Student: What is the target, and where does the binder sit on it?

Tutor: It is a glutaredoxin domain-containing protein from Bacteria candidate phyla. The binder, a nanobody, covers a site made of helices and neighboring loops. The structures here are models, so every effect on binding is a prediction rather than a measurement.

Student: The target sequence is: MPKVKRYLIYSTPACVYCRLLKQWLGKSGIAFEEVNVAADPIRGQEMIQRTGQMGVPVSIITFADGREEIVLGFNQAQLKDLLGLGT

The starting nanobody is: EVQLVESGGGVVQPGRSLRLSCAASGFTISNYAMHWVRQAPGKGLEWIGNIDSDGTTAYNPSLKSLVTISRDDSTNTLYLQMNSLRAEDTAIYYCAKVEITEATPESERVTFYWGKGTLVTVSS

Modelled complex:
């Protein structure tokens, strides 16, 4: 399983799915960085340019082999598969 | 239609001051957080600061002593005052509006509106 090098979340403070995603990652032992796109137009525009998405949460997962995966919203099944957390 | 038009750029000598304007139309400027951002030649975007709807300002710590953001609600205009300009302040200066809307009850959509920018060249 490739190891996660970086987990980046684009979020806003009022976003419920953003909060649930962060809670789930915390319970799963996954460290992450957070960008509040409501307060940071540079990083918010970066999110749109990299992913084509205006809706949060958006996760960008960088693996040790340099591969990036983009996860839209709070998709636990996709995240478990990508992070090797399923049984 | 949301529009942002920056003006006041030009060529200035080092050590001088310059005030940039951002005329907003299609929305009331005091209802939103408004930002100034710049891009020097060959560099990435650099955040300068913002002014919130309640008038509270915040600045990039590296620029805090050199810049002041204000607005005039009667003319719907955002301002950037820059002092003690240096050659490294040469950049295209943009204003930006951040709009947050509800996508679903549990998620949000963000939209960014950018002006065309105004060029400031600091040259001796």
């Amino acid at each position: 399983m490739p190891k996660v090098k970086r987990y980046l979340i684009y979020s806003t403070p009022a976003c419920v799915y953003c909060r649930l995603l962060k809670q789930w990652l915390g319970k799963s032992g996954i460290a992450f960085e957070e960008v509040n796109v409501a307060a940071d137009p540079i990083r918010g525009q970066e999110m749109i340019q990299r992913t084509g998405q205006m809706g949060v949460p958006v996760s960008i997962i960088t693996f040790a082999d340099g591969r990036e995966e983009i996860v839209l919203g709070f998709n636990q099944a996709q995240l478990k598969d990508l992070l090797g957390l399923g049984t | 239609e949301v529009q942002l038009v920056e003006s006041g750029g030009g060529v200035v000598q080092p050590g001088r001051s310059l005030r940039l304007s951002c005329a907003a139309s299609g929305f009331t400027i005091s209802n939103y957080a408004m930002h100034w951002v710049r891009q020097a030649p060959g560099k990435g975007l650099e955040w300068i600061g913002n002014i919130d709807s309640d008038g509270t300002t915040a600045y990039n710590p590296s620029l805090k002593s050199l810049v002041t953001i204000s607005r005039d609600d009667s003319t719907n205009t955002l301002y950037l005052q820059m002092n003690s300009l240096r050659a490294e302040d040469t950049a295209i200066y943009y204003c930006a509006k951040v709009e947050i809307t509800e996508a679903t009850p549990e998620s949000e959509r963000v939209t960014f509106y950018w002006g065309k920018g105004t060029l400031v060249t600091v040259s001796s």

How do they meet?

Tutor: Numbering runs sequentially along each chain, without an antibody scheme. In CDR3, binder E106, E108 and V110 form backbone hydrogen bonds with the target, V98 and I100 touch target A38, and F112 lies against the target helix running from P41 to I48. Binder H35 in CDR1 and framework residues V37, L45, W47 and W114 also meet that helix.

Student: Call the best design so far the template. What does the first step, V110→L in the binder's CDR3, do?

Tutor: Predicted affinity is far lower. The valine rests against target V37 and forms a backbone hydrogen bond with target M54, whereas the leucine variant has no reliable placement. The longer side chain may not fit there.

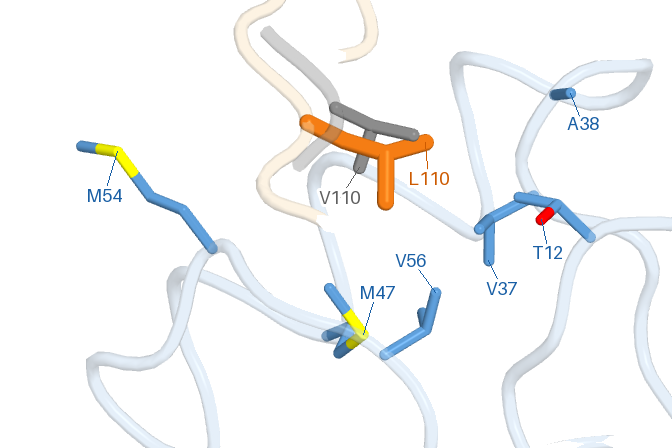
V110→L near target V37, M47 and M54, with the old side chain gray, the new one orange and target residues blue. Throughout, dashed lines are the polar contacts of just the one model drawn; a bond that most other predictions lack is treated as absent in the text.

Student: What about E106→G, in the same loop?

Tutor: It is expected to help, and becomes the template. The glutamate's packing against target V16 and Y17 disappears, but the backbone hydrogen bonds to both remain, and binder S107 gains a hydrogen bond to the backbone of target V56. The long, charged side chain may cost more than its packing returns.

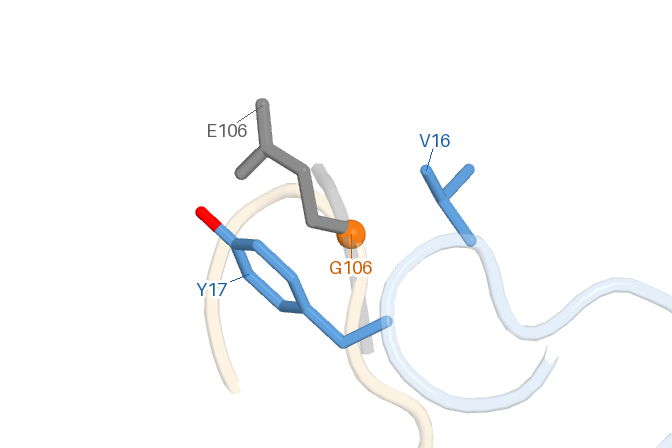
E106→G beside target V16 and Y17.

Student: And reversing a charge with E108→R?

Tutor: That is computed to be strongly unfavorable. The glutamate hydrogen-bonds to target T12, lies against A14 and C15, and pairs its backbone with that of V56. With arginine, no dependable complex emerges. Arginine is longer and its side chain donates hydrogen bonds where glutamate accepts them, so it probably suits this spot poorly.

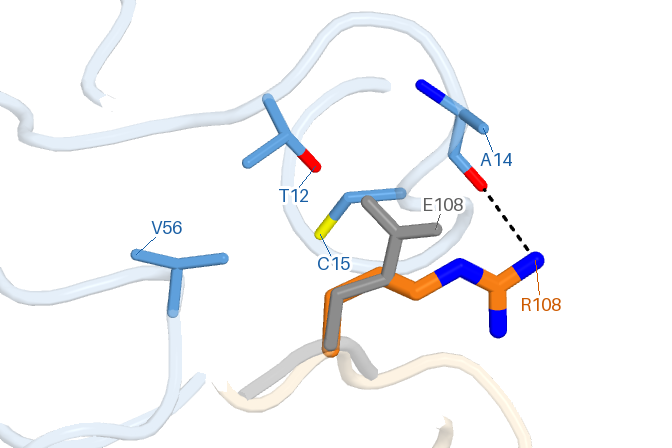
E108→R among target T12, A14, C15 and V56.

Student: How does F112→Y fare, further along CDR3?

Tutor: It is expected to be a stronger binder and is carried forward. The ring keeps its contacts with target P41, G44, Q45 and I48, and the added hydroxyl hydrogen-bonds to the backbone of target V37. The likely benefit is a polar anchor gained without sacrificing packing.

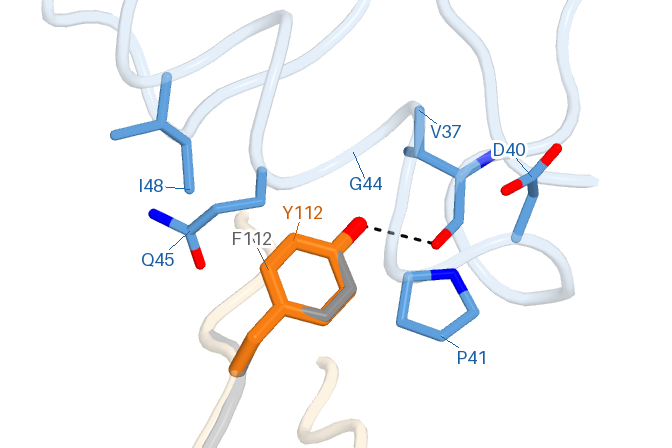
F112→Y with target V37, P41, G44, Q45 and I48.

Student: What does an extra methyl group do in S107→T?

Tutor: Predicted affinity is about the same, so the template keeps serine. Its hydrogen bond to the backbone of target V56 gives way to glancing contacts with target C15, Y17, V56 and P57. That bond therefore seems dispensable.

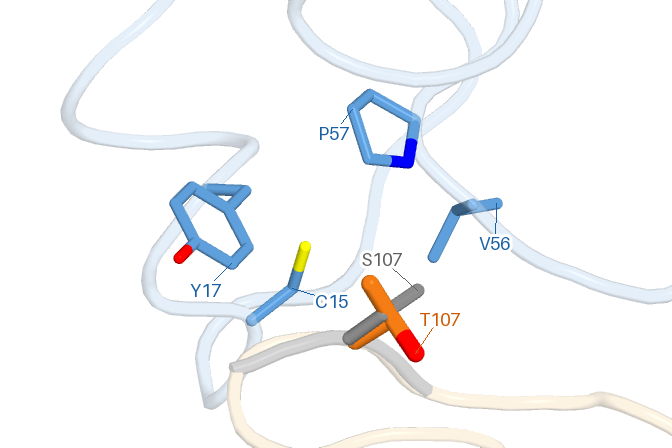
S107→T near target C15, Y17, V56 and P57.

Student: And R109→I?

Tutor: It ranks level with the template and is not adopted. Both side chains lean on target M54, though binder S107 loses its bond to target V56. Arginine's hydrocarbon stem and isoleucine may offer the methionine similar surfaces, with the charge mattering little.

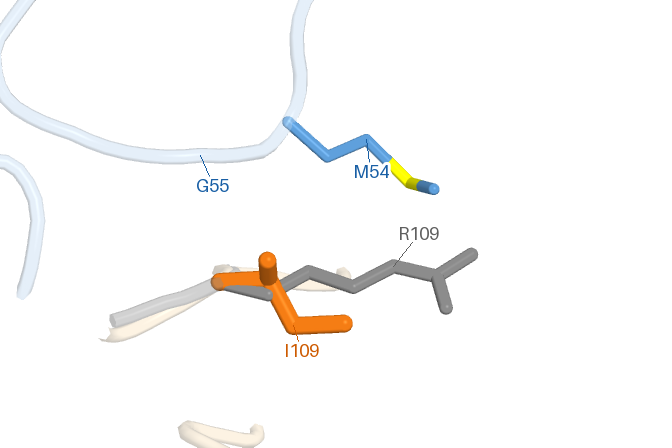
R109→I beside target M54 and G55.

Student: The next step combines V98→D, P105→V and V110→Y. What happens?

Tutor: This variant ranks far worse. In the template, V98 touches target A38, P105 grazes target Y17, and V110 meets target V37 and M54. The variant cannot be placed with confidence. A charge at a nonpolar contact or a large ring at 110 could be responsible, but the effects cannot be separated.

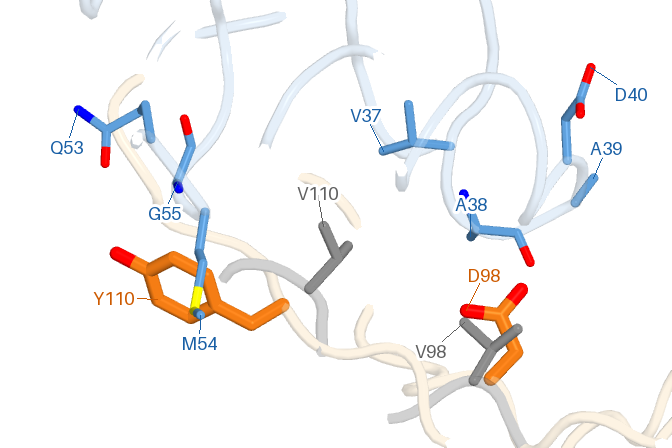
V110→Y and V98→D, laid onto the earlier design's pose, near target V37, A38 and M54.

Student: What about A33→I, over in CDR1?

Tutor: It is expected to hurt. Alanine has no steady target contact, while isoleucine just reaches target A38, and binder H35 gains a hydrogen bond to that residue's backbone. These added contacts do not explain the decline.

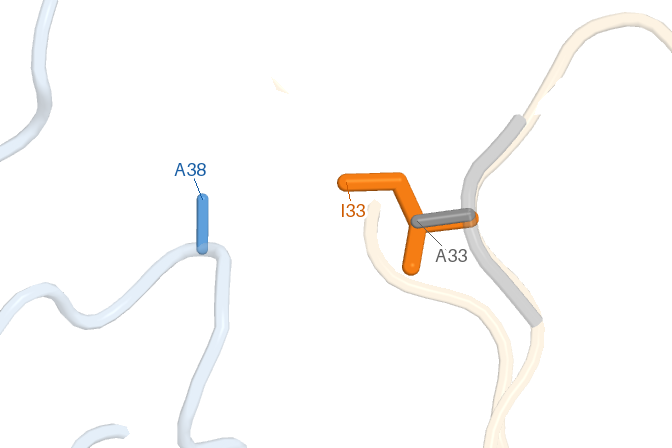
A33→I beside target A38.

Student: Back in CDR3, how does V98→W do?

Tutor: It is expected to be a much weaker binder. Valine sits against target A38, and tryptophan leaves the nanobody without a well-defined docking position. Contact with a residue as small as alanine suggests a close approach, with little room for an indole ring.

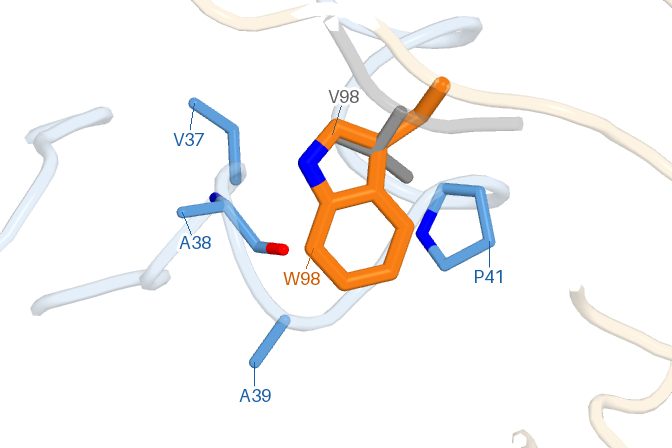
V98→W near target V37, A38, A39 and P41.

Student: Suppose A33→I, S107→T and R109→I come together?

Tutor: Predicted affinity is lower, so the template stands. Binder I33 now presses on target A38, T107 trades the serine's bond to target V56 for packing against target Y17, and I109 keeps the contact with target M54. Suspicion falls on A33→I, the only one of these computed to be unfavorable alone, though this step does not isolate it.

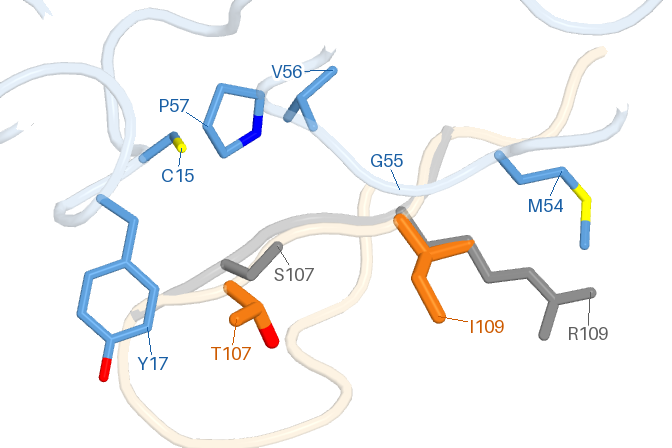
S107→T and R109→I with target Y17, M54 and V56.

Student: What does P105→E do?

Tutor: It is computed to be roughly neutral and is not kept. Proline only brushes target Y17, whereas glutamate packs against it and hydrogen-bonds to it through the binder's backbone. Losing proline's rigidity might offset those gains.

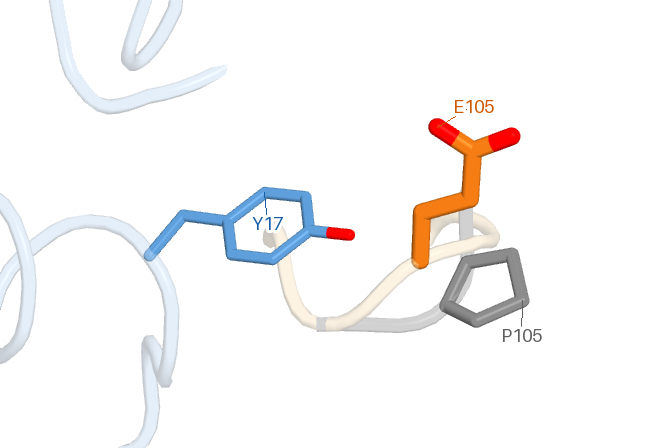
P105→E beside target Y17.

Student: And P105→E together with T111→S and Y112→R?

Tutor: The combination is expected to hurt badly. In the template, P105 and T111 only skim target Y17 and M54, respectively, while Y112 lies along the target helix and bonds to target V37. No convincing bound arrangement remains. Losing the ring is a plausible cause, but T111→S is not tested separately.

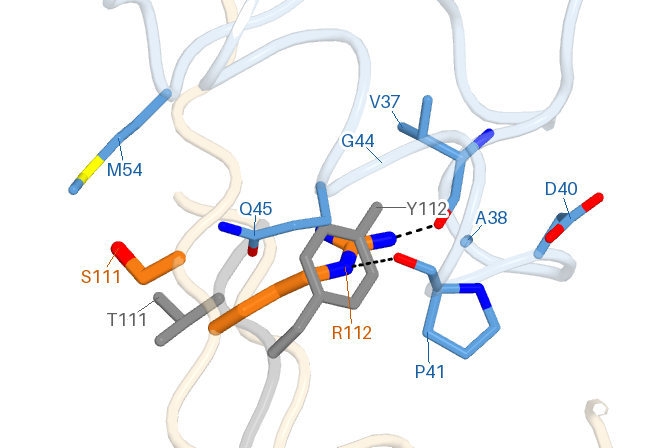
Y112→R and T111→S near target V37, P41, Q45 and M54.

Student: How does G106→N compare with the template?

Tutor: It ranks about the same, and glycine stays. Asparagine keeps the backbone hydrogen bonds to target V16 and Y17 and adds packing against both. So the position can hold a side chain, which suggests that the earlier gain comes from shedding glutamate's charge or length more than from glycine's flexibility.

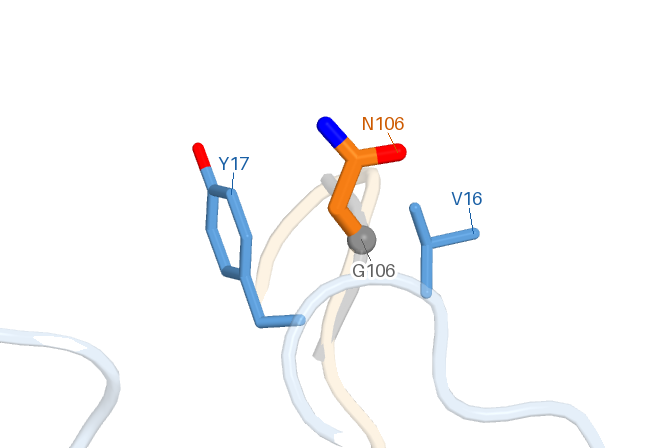
G106→N beside target V16 and Y17.

Student: What about V110→D?

Tutor: Predicted affinity is much lower. Valine's contacts with target V37 and M54 give way to a complex too uncertain to interpret. Aspartate is similar in size, so the likely problem is stripping water from a charged group in nonpolar surroundings. Taken with leucine, this suggests that both shape and chemistry matter here.

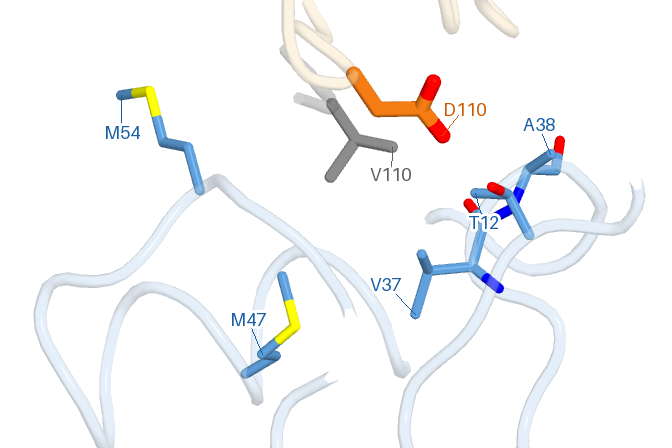
V110→D, laid onto the earlier design's pose, near target V37, M47 and M54.

Student: And an aromatic ring, with R109→Y?

Tutor: It is expected to make little difference, and the template is unchanged. Tyrosine keeps arginine's contact with target M54 and extends to G55. Charged, branched and aromatic residues all fare alike, so this position appears permissive.

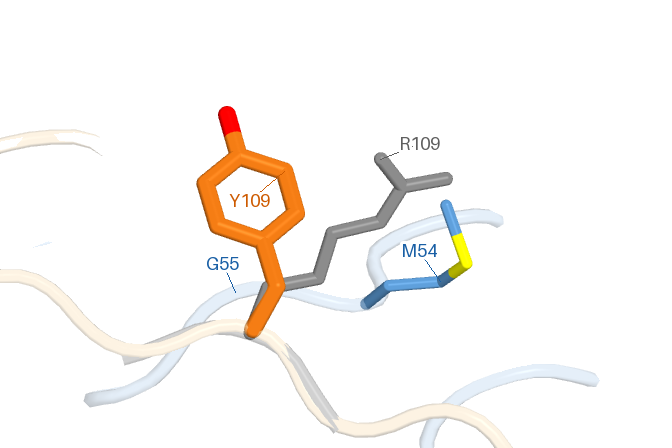
R109→Y beside target M54 and G55.

Student: What comes of G106→M, S107→W and Y112→T in one step?

Tutor: Together they are computed to be highly unfavorable. The template's residues hydrogen-bond to the backbone at target V16, Y17, V56 and V37, and Y112 covers the helix. The variant has no trustworthy pose. Added bulk in the loop, loss of the ring, or both could account for it.

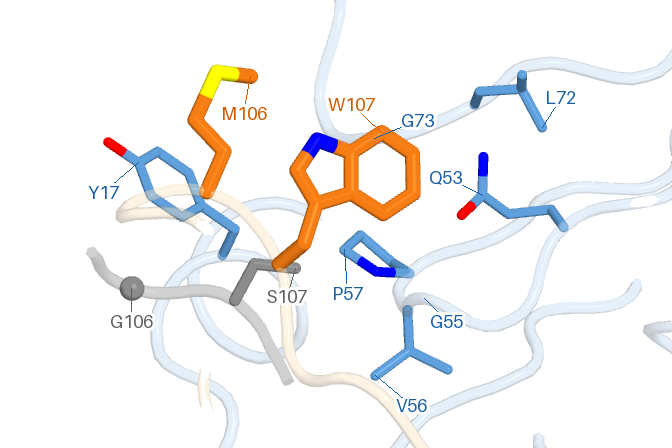
S107→W and G106→M near target Y17, G55, V56 and P57.

Student: How about T104→D, G106→D and V110→I?

Tutor: That design ranks worse. Position 104 has no steady target contact before or after. Binder D106 keeps the backbone bonds to target V16 and Y17 and packs against them, while I110 retains valine's contacts and also reaches target T12. The contacts show no obvious loss. Negative charge at 106 or extra bulk at 110 would fit earlier steps, but neither is isolated.

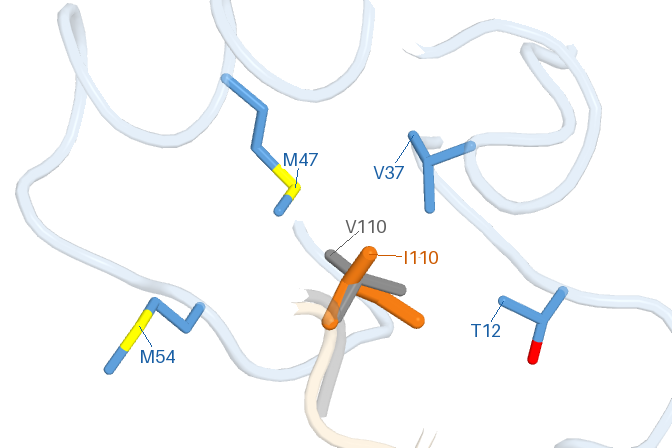
V110→I among target T12, V37, M47 and M54.

Student: What does Y112→T do alone?

Tutor: It is expected to be a far weaker binder. Threonine makes only faint contact with target P41, losing the packing against G44, Q45 and I48 and the hydrogen bond to target V37. Binder W114 gains packing against target Q45, apparently without compensating. A hydroxyl on a short side chain seems unable to replace the ring's reach and surface.

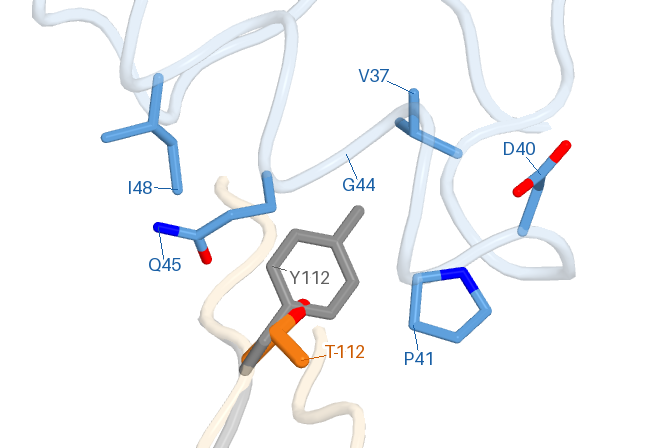
Y112→T with target V37, P41, G44, Q45 and I48.

Student: And A103→G with S107→T and R109→I?

Tutor: Predicted affinity is higher, and all three edits enter the template. Position 103 has no steady target contact as either residue. Binder T107 exchanges the bond to target V56 for light contacts with target C15, Y17, V56 and P57, and I109 still rests on target M54. These contacts do not explain the gain. The edits at 107 and 109 are each neutral alone, so glycine may let the loop settle differently, but A103→G is never tested by itself and the credit belongs to the combination.

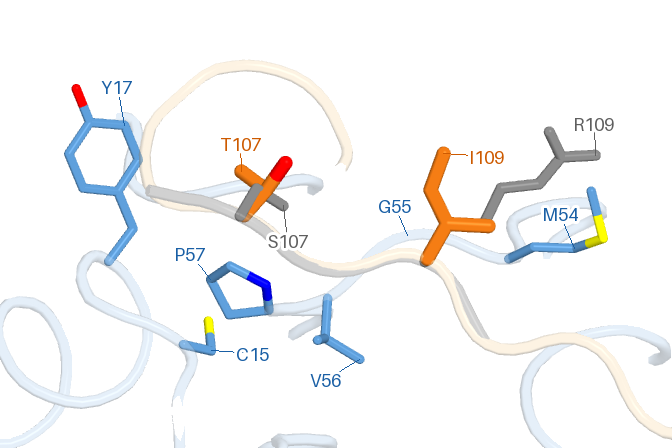
S107→T and R109→I near target C15, Y17, M54, V56 and P57.

Student: Which design is best overall?

Tutor: That one, which ranks far better than the start and has a confidently modeled interface. It carries A103→G, E106→G, S107→T, R109→I and F112→Y, all in CDR3.

Its sequence is: EVQLVESGGGVVQPGRSLRLSCAASGFTISNYAMHWVRQAPGKGLEWIGNIDSDGTTAYNPSLKSLVTISRDDSTNTLYLQMNSLRAEDTAIYYCAKVEITEGTPGTEIVTYYWGKGTLVTVSS

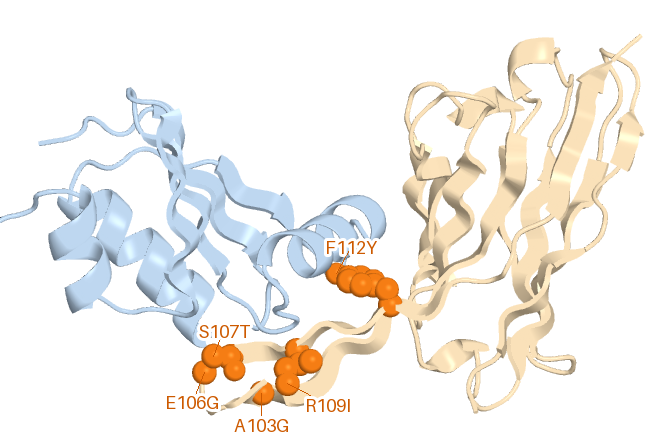
The whole final complex, with the target pale blue, the binder pale orange and side chains that differ from the start as orange spheres.

Student: So what does this target want from a binder?

Tutor: The predictions favor a CDR3 whose backbone pairs with the target's, at V16 and Y17 through binder position 106, at V56 through 108, and at M54 through 110. The preferred side chains are glutamate at 108 to bond with target T12, compact valines at 98 and 110 against target A38 and V37, and an aromatic ring at 112. Tyrosine ranks best there, covering the helix while bonding to the target backbone. Binder H35, V37, L45, I100 and W114 complete the interface, though no edit tests them.

There is more freedom at binder positions 105, 107 and 109, and glycine or asparagine suits 106 better than glutamate. The predictions argue against isoleucine at 33, a bulky residue at 98, arginine at 108, extra size or negative charge at 110, and giving up the ring at 112.